# Editing a nanobody against an actinomycete glyoxalase

The starting design was a 117-residue nanobody (VHH) directed at a glyoxalase from Actinomycetes. Every structure and every change in binding described here was computed, and none was measured. Residues are numbered sequentially along each chain, without an antibody numbering scheme.

Target sequence: MDMKLELVAVPVSDVDRAKEFYVKVGFNADHDKVVTDDLRFVQLTPPGSACSICIGTGLTQMKPGSIEGLQMVIADADEAHADLKARGIEVSDVDDQPWGRFVYFSDPDGNRWSLQELPDWSTGAGGDGTNPYVADDKA

Starting nanobody: DVQLVESGGGVVQPGGSLRLSCVASGYSFRYLNMGWYRQAPGKEREKVAHIFMGGTTDYADSAKGRFTISRDESKNTVYLQMNSLRPEDTAAYYCRAISLDDLEEYWGQGTLVTVSS

Backbone model:
């Protein structure tokens, strides 16, 4: 059974402020509709992603700013850092880890994002099939 | 194109229970929000309970602790279990859905609940 993550609700306290932030980061605002006086649906899609987020009113009971671990892959962490900084986004320094290079930021409510540049094994893993984080019992 | 059909209304004595059902029909229905509203004579329609697409729920203060909203995904049905009914719960109860597929609001025709001795 194939599964694809399609939509994630992100809890925010001020929909216009959050929309402006995500557009500034580079998300496409695919939809913005006030459906009723108690429900507004805004769909935002990262460039190149099939998965979207939604923000709004009447979508969730989660506390605004409560999500951790929203993660996207990017090609180059240094370029992403420079680009987001040039856009006026408050971003972390590049964080080097064995499983990738990371840039972190938060939206205005505190929902936390990471951008991951995959490590070199992702480009060479098909060559010999080894991944340093997967146990290999070929002895 | 979504159609909502309520059932389960009726006349009960104070302290009694009723279970309302709302069957959604149509092709592949996804929702942002489903719920129950009620309207007593001479009053504005008011929220009773919501169930969100993630499965969490929200209740009006007047319903909290007495009413339970739930959904059976396999039957495309939303329920409202109403316990400890009071005369002030007398109203027409309406099912409402907001579709993720077309971002439109849909209402059922309503089912009457009368709580009287």
């Amino acid at each position: 059974m194939d599964m694809k993550l399609e939509l994630v609700a992100v809890p925010v306290s001020d929909v216009d402020r959050a929309k402006e932030f995500y557009v500034k980061v580079g998300f496409n605002a695919d939809h913005d509709k006030v459906v009723t006086d108690d429900l507004r649906f805004v769909q935002l899609t990262p460039p190149g992603s099939a998965c979207s987020i939604c923000i709004g009113t009447g979508l969730t009971q989660m506390k605004p700013g409560s999500i951790e671990g929203l993660q996207m892959v990017i090609a180059d962490a240094d370029e992403a850092h420079a680009d987001l900084k040039a856009r006026g986004i408050e971003v972390s320094d590049v964080d080097d880890q064995p499983w990738g290079r990371f840039v972190y930021f938060s939206d205005p409510d505190g929902n936390r994002w990471s951008l991951q540049e995959l490590p070199d094994w992702s480009t060479g893993a098909g060559g010999d099939g080894t991944n340093p984080y997967v146990a290999d019992d070929k002895a | 194109d979504v159609q909502l059909v309520e059932s389960g209304g009726g006349v009960v004595q104070p302290g009694g229970s009723l279970r309302l059902s709302c069957v959604a029909s149509g092709y592949s229905f996804r929702y942002l929000n489903m719920g129950w509203y009620r309207q007593a004579p001479g009053k504005e329609r008011e929220k009773v309970a919501h169930i969100f697409m993630g499965g969490t729920t929200d209740y009006a203060d007047s319903a909290k602790g007495r009413f339970t909203i739930s959904r059976d995904e396999s039957k495309n049905t939303v329920y409202l279990q109403m316990n400890s009914l009071r005369p002030e719960d007398t109203a027409a109860y309406y099912c409402r859905a907001i579709s993720l597929d077309d971002l439109e609001e849909y209402w059922g025709q309503g089912t009457l609940v009368t709580v009287s001795s």

The nanobody sat across a patch of strands and neighbouring loops, using all three of its binding loops, the CDRs. In CDR1, Leu32 rested against the target's Leu39, Phe41 and Leu59, while Asn33 touched target Leu39 and hydrogen-bonded to the backbone of Gly58. In CDR2, Phe52 lay along the target loop from Gly58 to Gln61, with Asp58 also meeting Gln61.

CDR3 covered the strands. Its Ile98 met the target's Val35 and Leu39, its Leu100 met Leu7 and Phe41, and its Leu103 met His31, Lys33 and Phe41. The binder's Glu104 formed a salt bridge with target Lys33, and its Glu105 leaned on target Thr36. Each variant below was built on the current lead, the best design up to that point, and compared with it.

Variant 1. Phe52Tyr added a hydroxyl to the CDR2 ring that lay along the target's Gly58, Leu59, Thr60 and Gln61. Benchmarked against the starting design, it ranked about equally for predicted binding. The tyrosine kept its contact with Gly58, Leu59 and Gln61 and gained a hydrogen bond to Gln61, but lost touch with Thr60. The gain and loss may have cancelled, and Phe52 stayed.

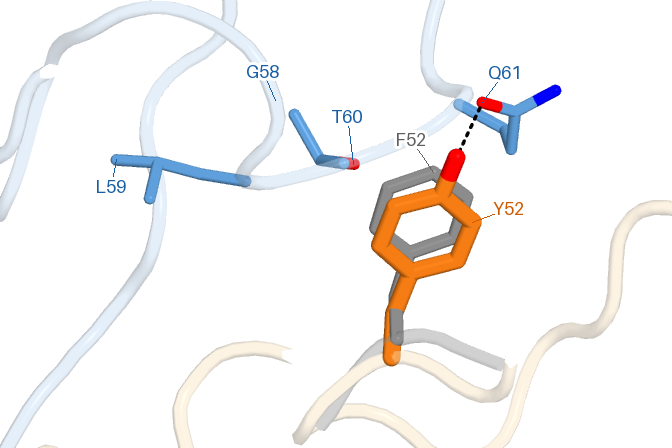
Phe52Tyr beside target Gly58, Leu59, Thr60 and Gln61, with the old side chain in gray, the new one in orange and the target's residues in blue. Each close-up shows one of several predicted models, with close polar atoms joined by dashes; the description keeps to bonds found in a majority of the models.

Variant 2. Leu100Lys put a flexible, positively charged side chain in CDR3, where leucine had rested on the target's Leu7 and Phe41. As far as predicted binding went, the edit was detrimental. The model could not place this variant reliably, so there were no new contacts to read. Lysine may have given up leucine's fit against those nonpolar residues without finding a good partner for its charge.

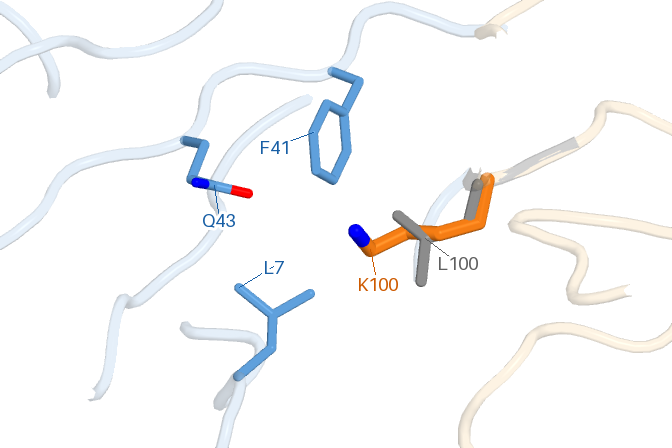
Leu100Lys with target Leu7, Phe41 and Gln43.

Variant 3. Asp58Gly removed the CDR2 side chain that lay against target Gln61. Per the model, this probably impaired recognition of the target severely, and no dependable binding arrangement emerged. One small contact seems too little to explain so large a drop. Glycine also frees the backbone, so it may have loosened this part of the nanobody.

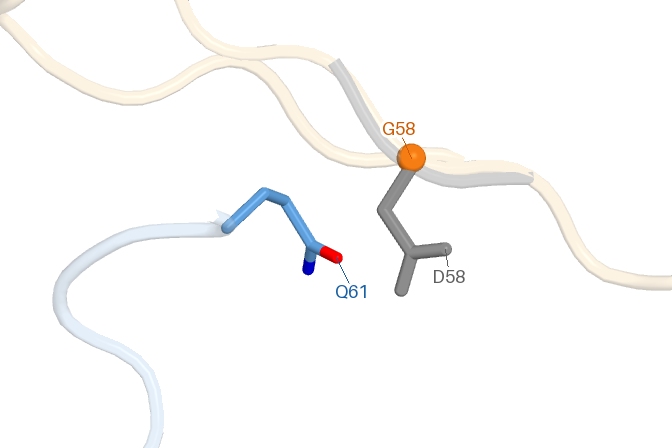
Asp58Gly near target Gln61, with the variant laid onto the earlier design's pose.

Variant 4. Leu100Met exchanged the branched leucine facing target Leu7 and Phe41 for an unbranched side chain that was still hydrophobic. The edit weakened predicted affinity, and the position of the nanobody became uncertain. Being nonpolar was apparently not enough here. Methionine's different shape and extra flexibility may have made it a poorer fit.

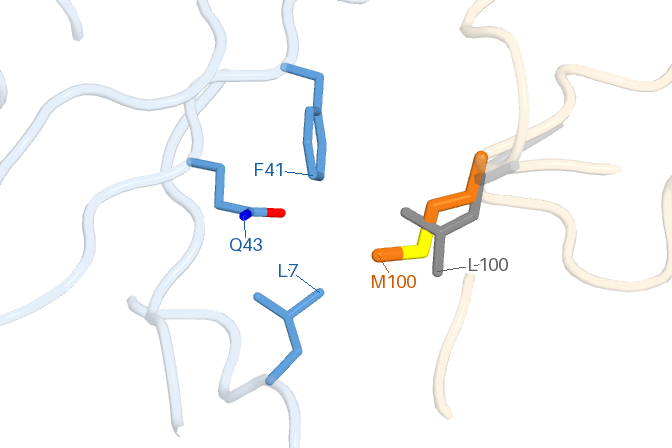
Leu100Met with target Leu7, Phe41 and Gln43.

Variant 5. Arg96Lys kept the positive charge at the base of CDR3, where the arginine only grazed target Thr36. Introducing it was predicted to lower binding sharply, and the model settled on no convincing complex. The light contact did not account for that. Arginine's longer reach and broad hydrogen-bonding tip may have helped to support CDR3 or to engage the target near Thr36 and Asp38.

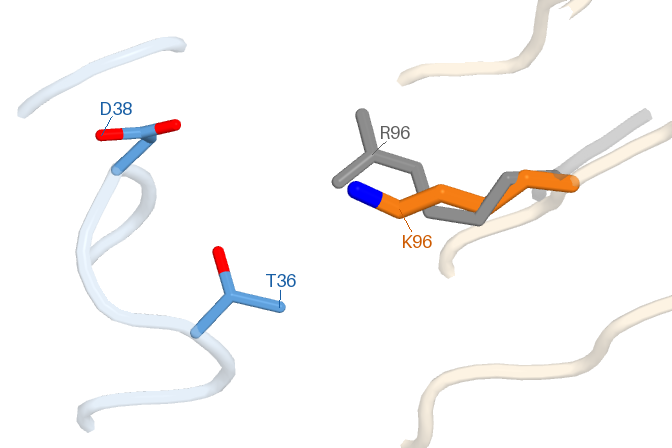
Arg96Lys with target Thr36 and Asp38.

Variant 6. Glu104Ser shortened and neutralized the CDR3 residue that formed a salt bridge with target Lys33. It amounted to a roughly neutral edit for computed binding. The serine only brushed target Val35, while in CDR2 the binder's Thr56 gained a hydrogen bond to the backbone of target Gln61. Either the salt bridge was worth little or the new bond made up for it. The starting design remained the lead.

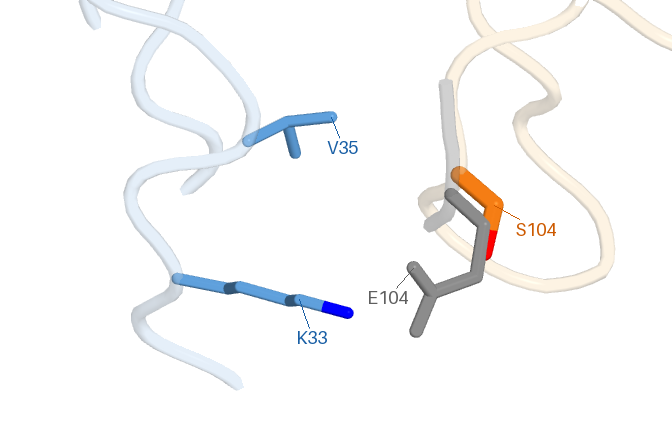
Glu104Ser with target Lys33 and Val35.

Variant 7. Thr57Asn swapped one small polar residue for another in CDR2, at a position in marginal contact with target Gln61. Set against the current lead, the variant ranked higher for predicted binding. The asparagine touched Gln61 just as lightly, so the contacts did not explain the gain, though a change in the loop's preferred shape is possible. This became the current lead, and Asn57 was carried forward.

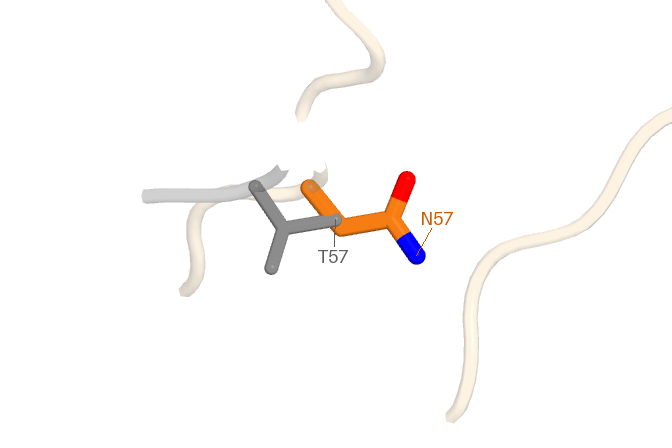
Thr57Asn, with no target residue close enough to be drawn.

Variant 8. Leu32Pro + Leu100Gln changed a CDR1 leucine that met target Leu39, Phe41 and Leu59, along with the CDR3 leucine that met Leu7 and Phe41. For modelled binding, the pair was strongly detrimental, leaving no trustworthy pose. Proline restricts the backbone and glutamine is polar, so both could have disturbed the packing around Phe41. Their separate shares of the loss could not be told apart.

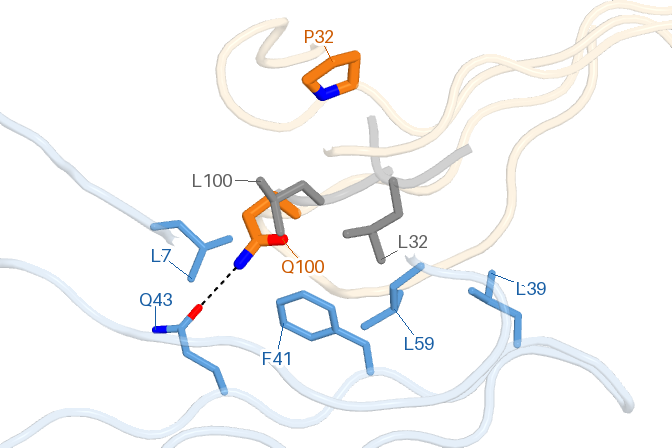
Leu32Pro + Leu100Gln with target Leu7, Leu39, Phe41, Gln43 and Leu59.

Variant 9. Ile98Trp placed a large double ring in CDR3, where isoleucine had nestled against target Val35 and Leu39. According to the model, it probably did major damage to recognition, and the nanobody could not be positioned with confidence. The likely reading is that this spot suited a compact aliphatic side chain and could not accommodate tryptophan's shape.

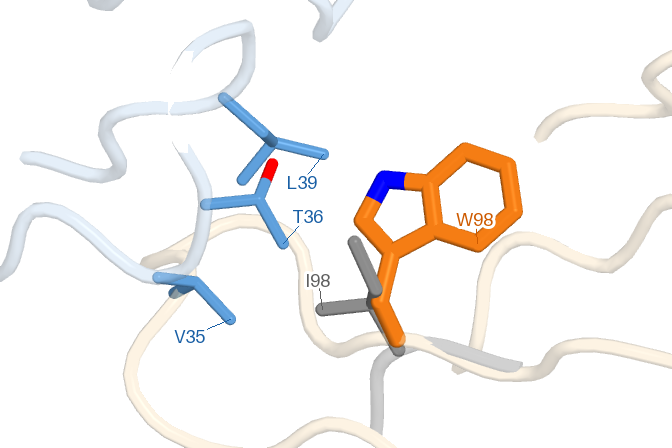
Ile98Trp with target Val35, Thr36 and Leu39, the variant laid onto the earlier design's pose.

Variant 10. Asn57Trp + Leu100Asp added bulk at the CDR2 position that skimmed target Gln61, and put an acid where leucine had contacted target Leu7 and Phe41. Predicted affinity weakened greatly, and no reliable complex was found. A short, negative side chain would cover those nonpolar residues poorly and might be repelled by the target's nearby Glu6. The tryptophan could also have contributed, and the lead kept Asn57.

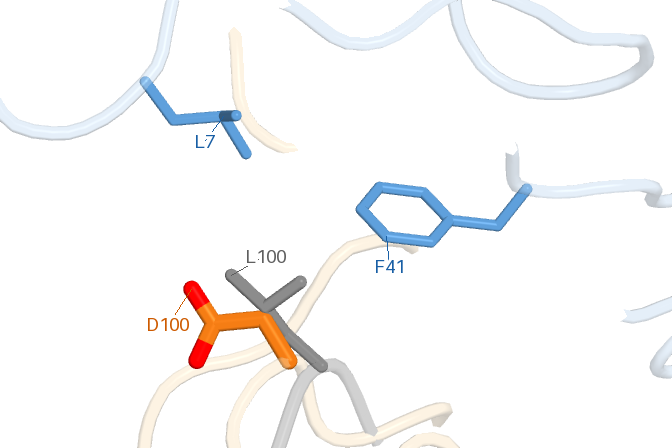
The Leu100Asp edit of this pair, with target Leu7 and Phe41.

Variant 11. Leu100Val + Glu105His altered two CDR3 residues, the leucine against target Leu7 and Phe41 and the glutamate against target Thr36. Together they were expected to lower binding substantially, and the modelled placement was unreliable. Valine may have been too short to reach the target, while histidine changed both shape and charge beside Thr36. Neither edit was tested alone.

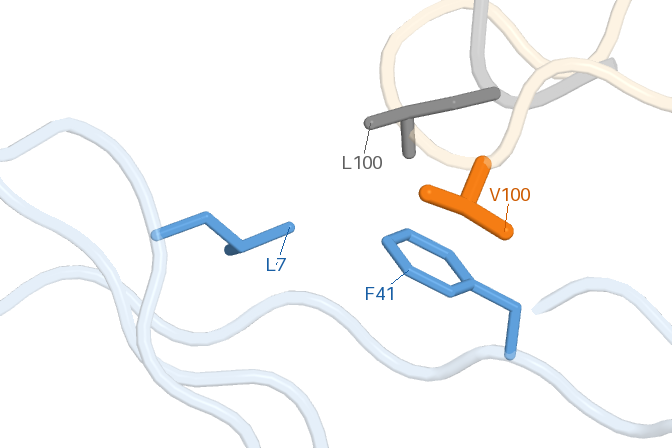
The Leu100Val edit of this pair, with target Leu7 and Phe41.

Variant 12. Arg96Tyr + Ile98Tyr brought two aromatic rings into CDR3, replacing the arginine that grazed target Thr36 and the isoleucine that met Val35 and Leu39. The prediction was a steep downgrade to binding, with no well-defined pose. This agreed with the single edits already made at both positions. The loss of arginine's tip, crowding near Val35, or both could have been responsible.

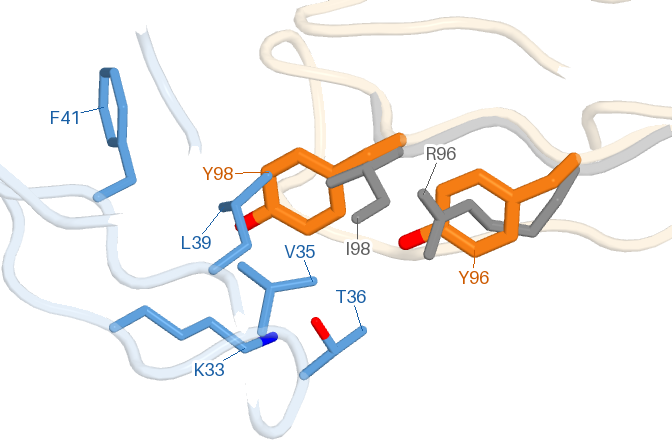
Arg96Tyr + Ile98Tyr with target Lys33, Val35, Thr36, Leu39 and Phe41, the variant laid onto the earlier design's pose.

Variant 13. Ile98Pro put a small, rigid ring in place of the isoleucine touching target Val35 and Leu39. Compared with the current lead, it ranked far lower for predicted binding and could not be placed securely. Proline has less reach, lacks a backbone NH and may have bent CDR3. Since larger residues had also fared badly, this position seemed to depend on isoleucine's particular shape.

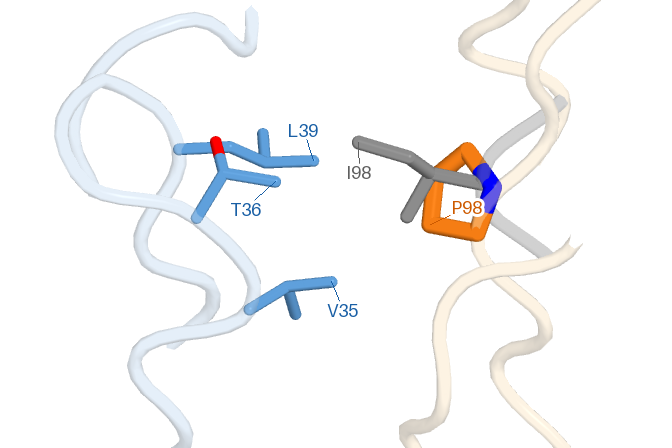
Ile98Pro with target Val35, Thr36 and Leu39.

Variant 14. Arg30Phe replaced a CDR1 arginine that made only faint contact with target Glu6. In terms of computed binding, the edit was about neutral. The phenylalanine made no consistent contact with the target, which suggests that little was lost or gained at this edge of the interface in this design. The lead retained Arg30.

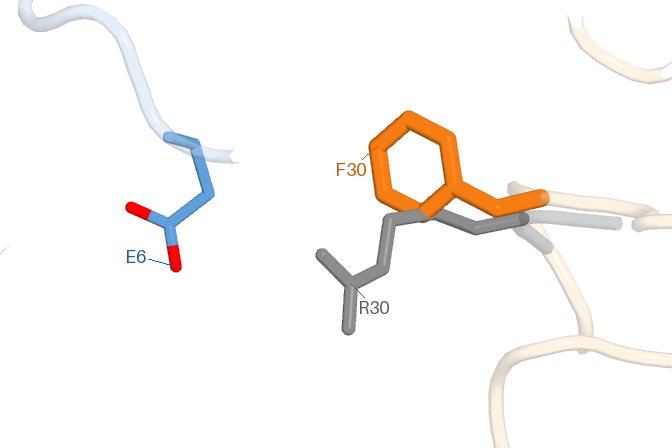
Arg30Phe with target Glu6.

Variant 15. Asn33Arg + Leu100Arg introduced two long, positive side chains. In the current lead, Asn33 only brushed target Leu39 and Gly58, while Leu100 rested on Leu7 and Phe41. Per the model, the pair probably enhanced recognition. Arg33 formed a salt bridge with target Asp38, lay against Leu39 and hydrogen-bonded to the backbone of Gly58. Arg100 gave up Phe41 but kept Leu7 and formed a salt bridge with target Glu6. Each arginine seemed to cover a leucine with its stem while its tip reached an acid. Lysine at position 100 had done worse, so either arginine's length and geometry mattered or Arg33 supplied the gain. Neither could be credited alone, and both went into the new lead.

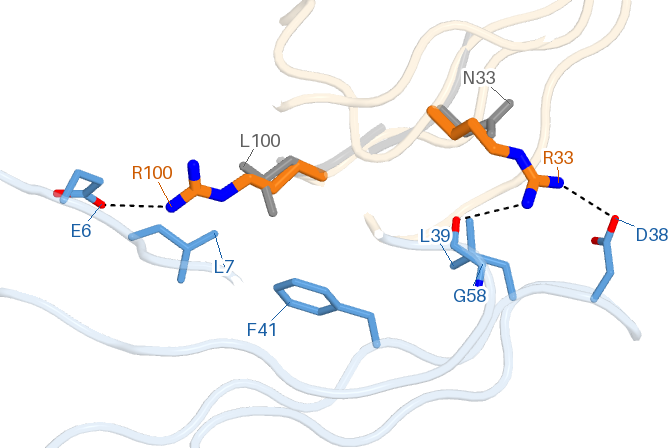
Asn33Arg + Leu100Arg with target Glu6, Leu7, Asp38, Leu39, Phe41 and Gly58.

Variant 16. Leu103Ala trimmed the CDR3 leucine that lay against target His31, Lys33 and Phe41 and made a backbone hydrogen bond to Lys33. The edit weakened predicted affinity by a wide margin. Alanine kept the hydrogen bond and some contact with Lys33, but no longer reached His31 or Phe41. That points to the leucine's side-chain packing as a major contribution, one the backbone bond could not replace.

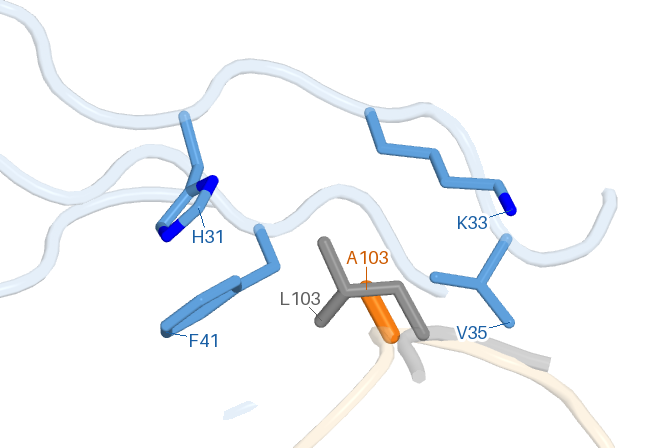
Leu103Ala with target His31, Lys33, Val35 and Phe41.

Variant 17. Phe29Ser replaced a bulky CDR1 residue that had no lasting contact with the target. Introducing it was predicted to raise binding. The serine made no steady contact either, but its neighbour Arg30 gained a salt bridge with target Glu6. Removing the ring may have let CDR1 shift enough to bring that arginine into range. Ser29 joined the current lead.

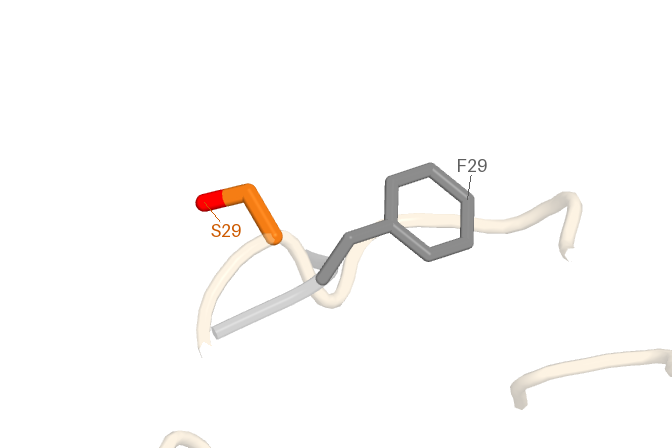
Phe29Ser, with no target residue close enough to be drawn.

Variant 18. Leu32Phe + Arg33Asp changed adjacent CDR1 residues. The leucine had met target Leu39, Phe41 and Leu59, while the arginine had paired with Asp38, lain against Leu39 and hydrogen-bonded to the backbones of Asp38 and Gly58. The pair was a large downgrade to modelled binding, and no credible pose remained. An aspartate facing Asp38 would turn attraction into repulsion, and phenylalanine may have crowded the nonpolar patch, though the two effects were not separated.

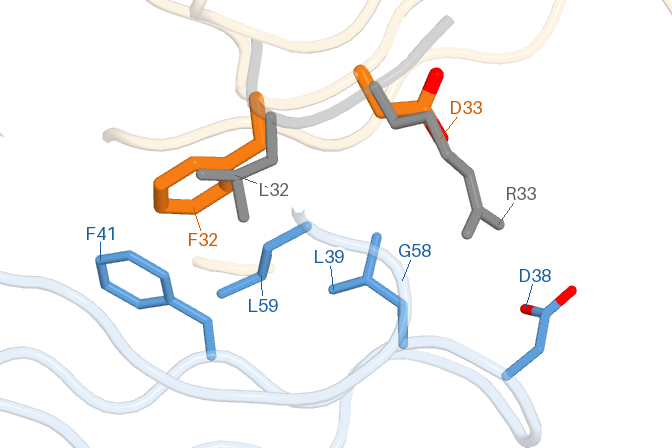
Leu32Phe + Arg33Asp with target Asp38, Leu39, Phe41, Gly58 and Leu59.

The best design overall was variant 17, carrying Phe29Ser + Asn33Arg + Thr57Asn + Leu100Arg. It ranked far above the starting design for predicted binding, although confidence in its modelled interface was only moderate.

Final nanobody: DVQLVESGGGVVQPGGSLRLSCVASGYSSRYLRMGWYRQAPGKEREKVAHIFMGGTNDYADSAKGRFTISRDESKNTVYLQMNSLRPEDTAAYYCRAISRDDLEEYWGQGTLVTVSS

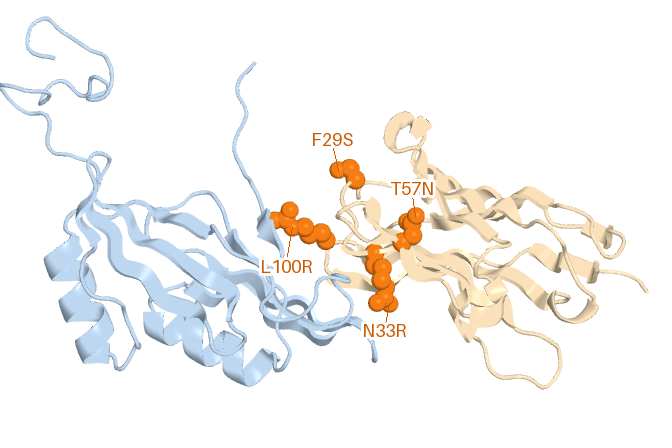
The whole final complex, with the target in pale blue, the binder in pale orange and the side chains that differ from the start shown as orange spheres.

For this target, the predictions favored a closely fitted nonpolar centre. The binder's Leu32, Ile98 and Leu103 covered the target's Val35, Leu39, Phe41 and Leu59, and each was best left as a medium-sized, branched aliphatic residue. Position 52 accepted either phenylalanine or tyrosine along the target's Gly58 to Gln61 loop, and Met53 added contact with target Leu7 in the final model.

Around that centre, the predictions favored arginines that could reach the target's acids. In the final model, the binder's Arg30 and Arg100 paired with Glu6, while Arg33 and Arg96 paired with Asp38. Arg100 also hydrogen-bonded to target Gln43, Arg96 and Glu105 to Thr36, and Thr56 to Gln61. Away from close contact, serine at 29 and asparagine at 57 were preferred, probably for their effects on loop shape. The Glu104 salt bridge looked dispensable, as did Arg30 before it engaged Glu6.

The predictions argued against aromatic residues or proline at 98, shrinking Leu103, glycine at 58, lysine at 96, and lysine or methionine at 100. With less certainty, because the edits came in pairs, they also disfavored replacing Leu32 and placing acids at 33 or 100, where the target presents negative charges of its own.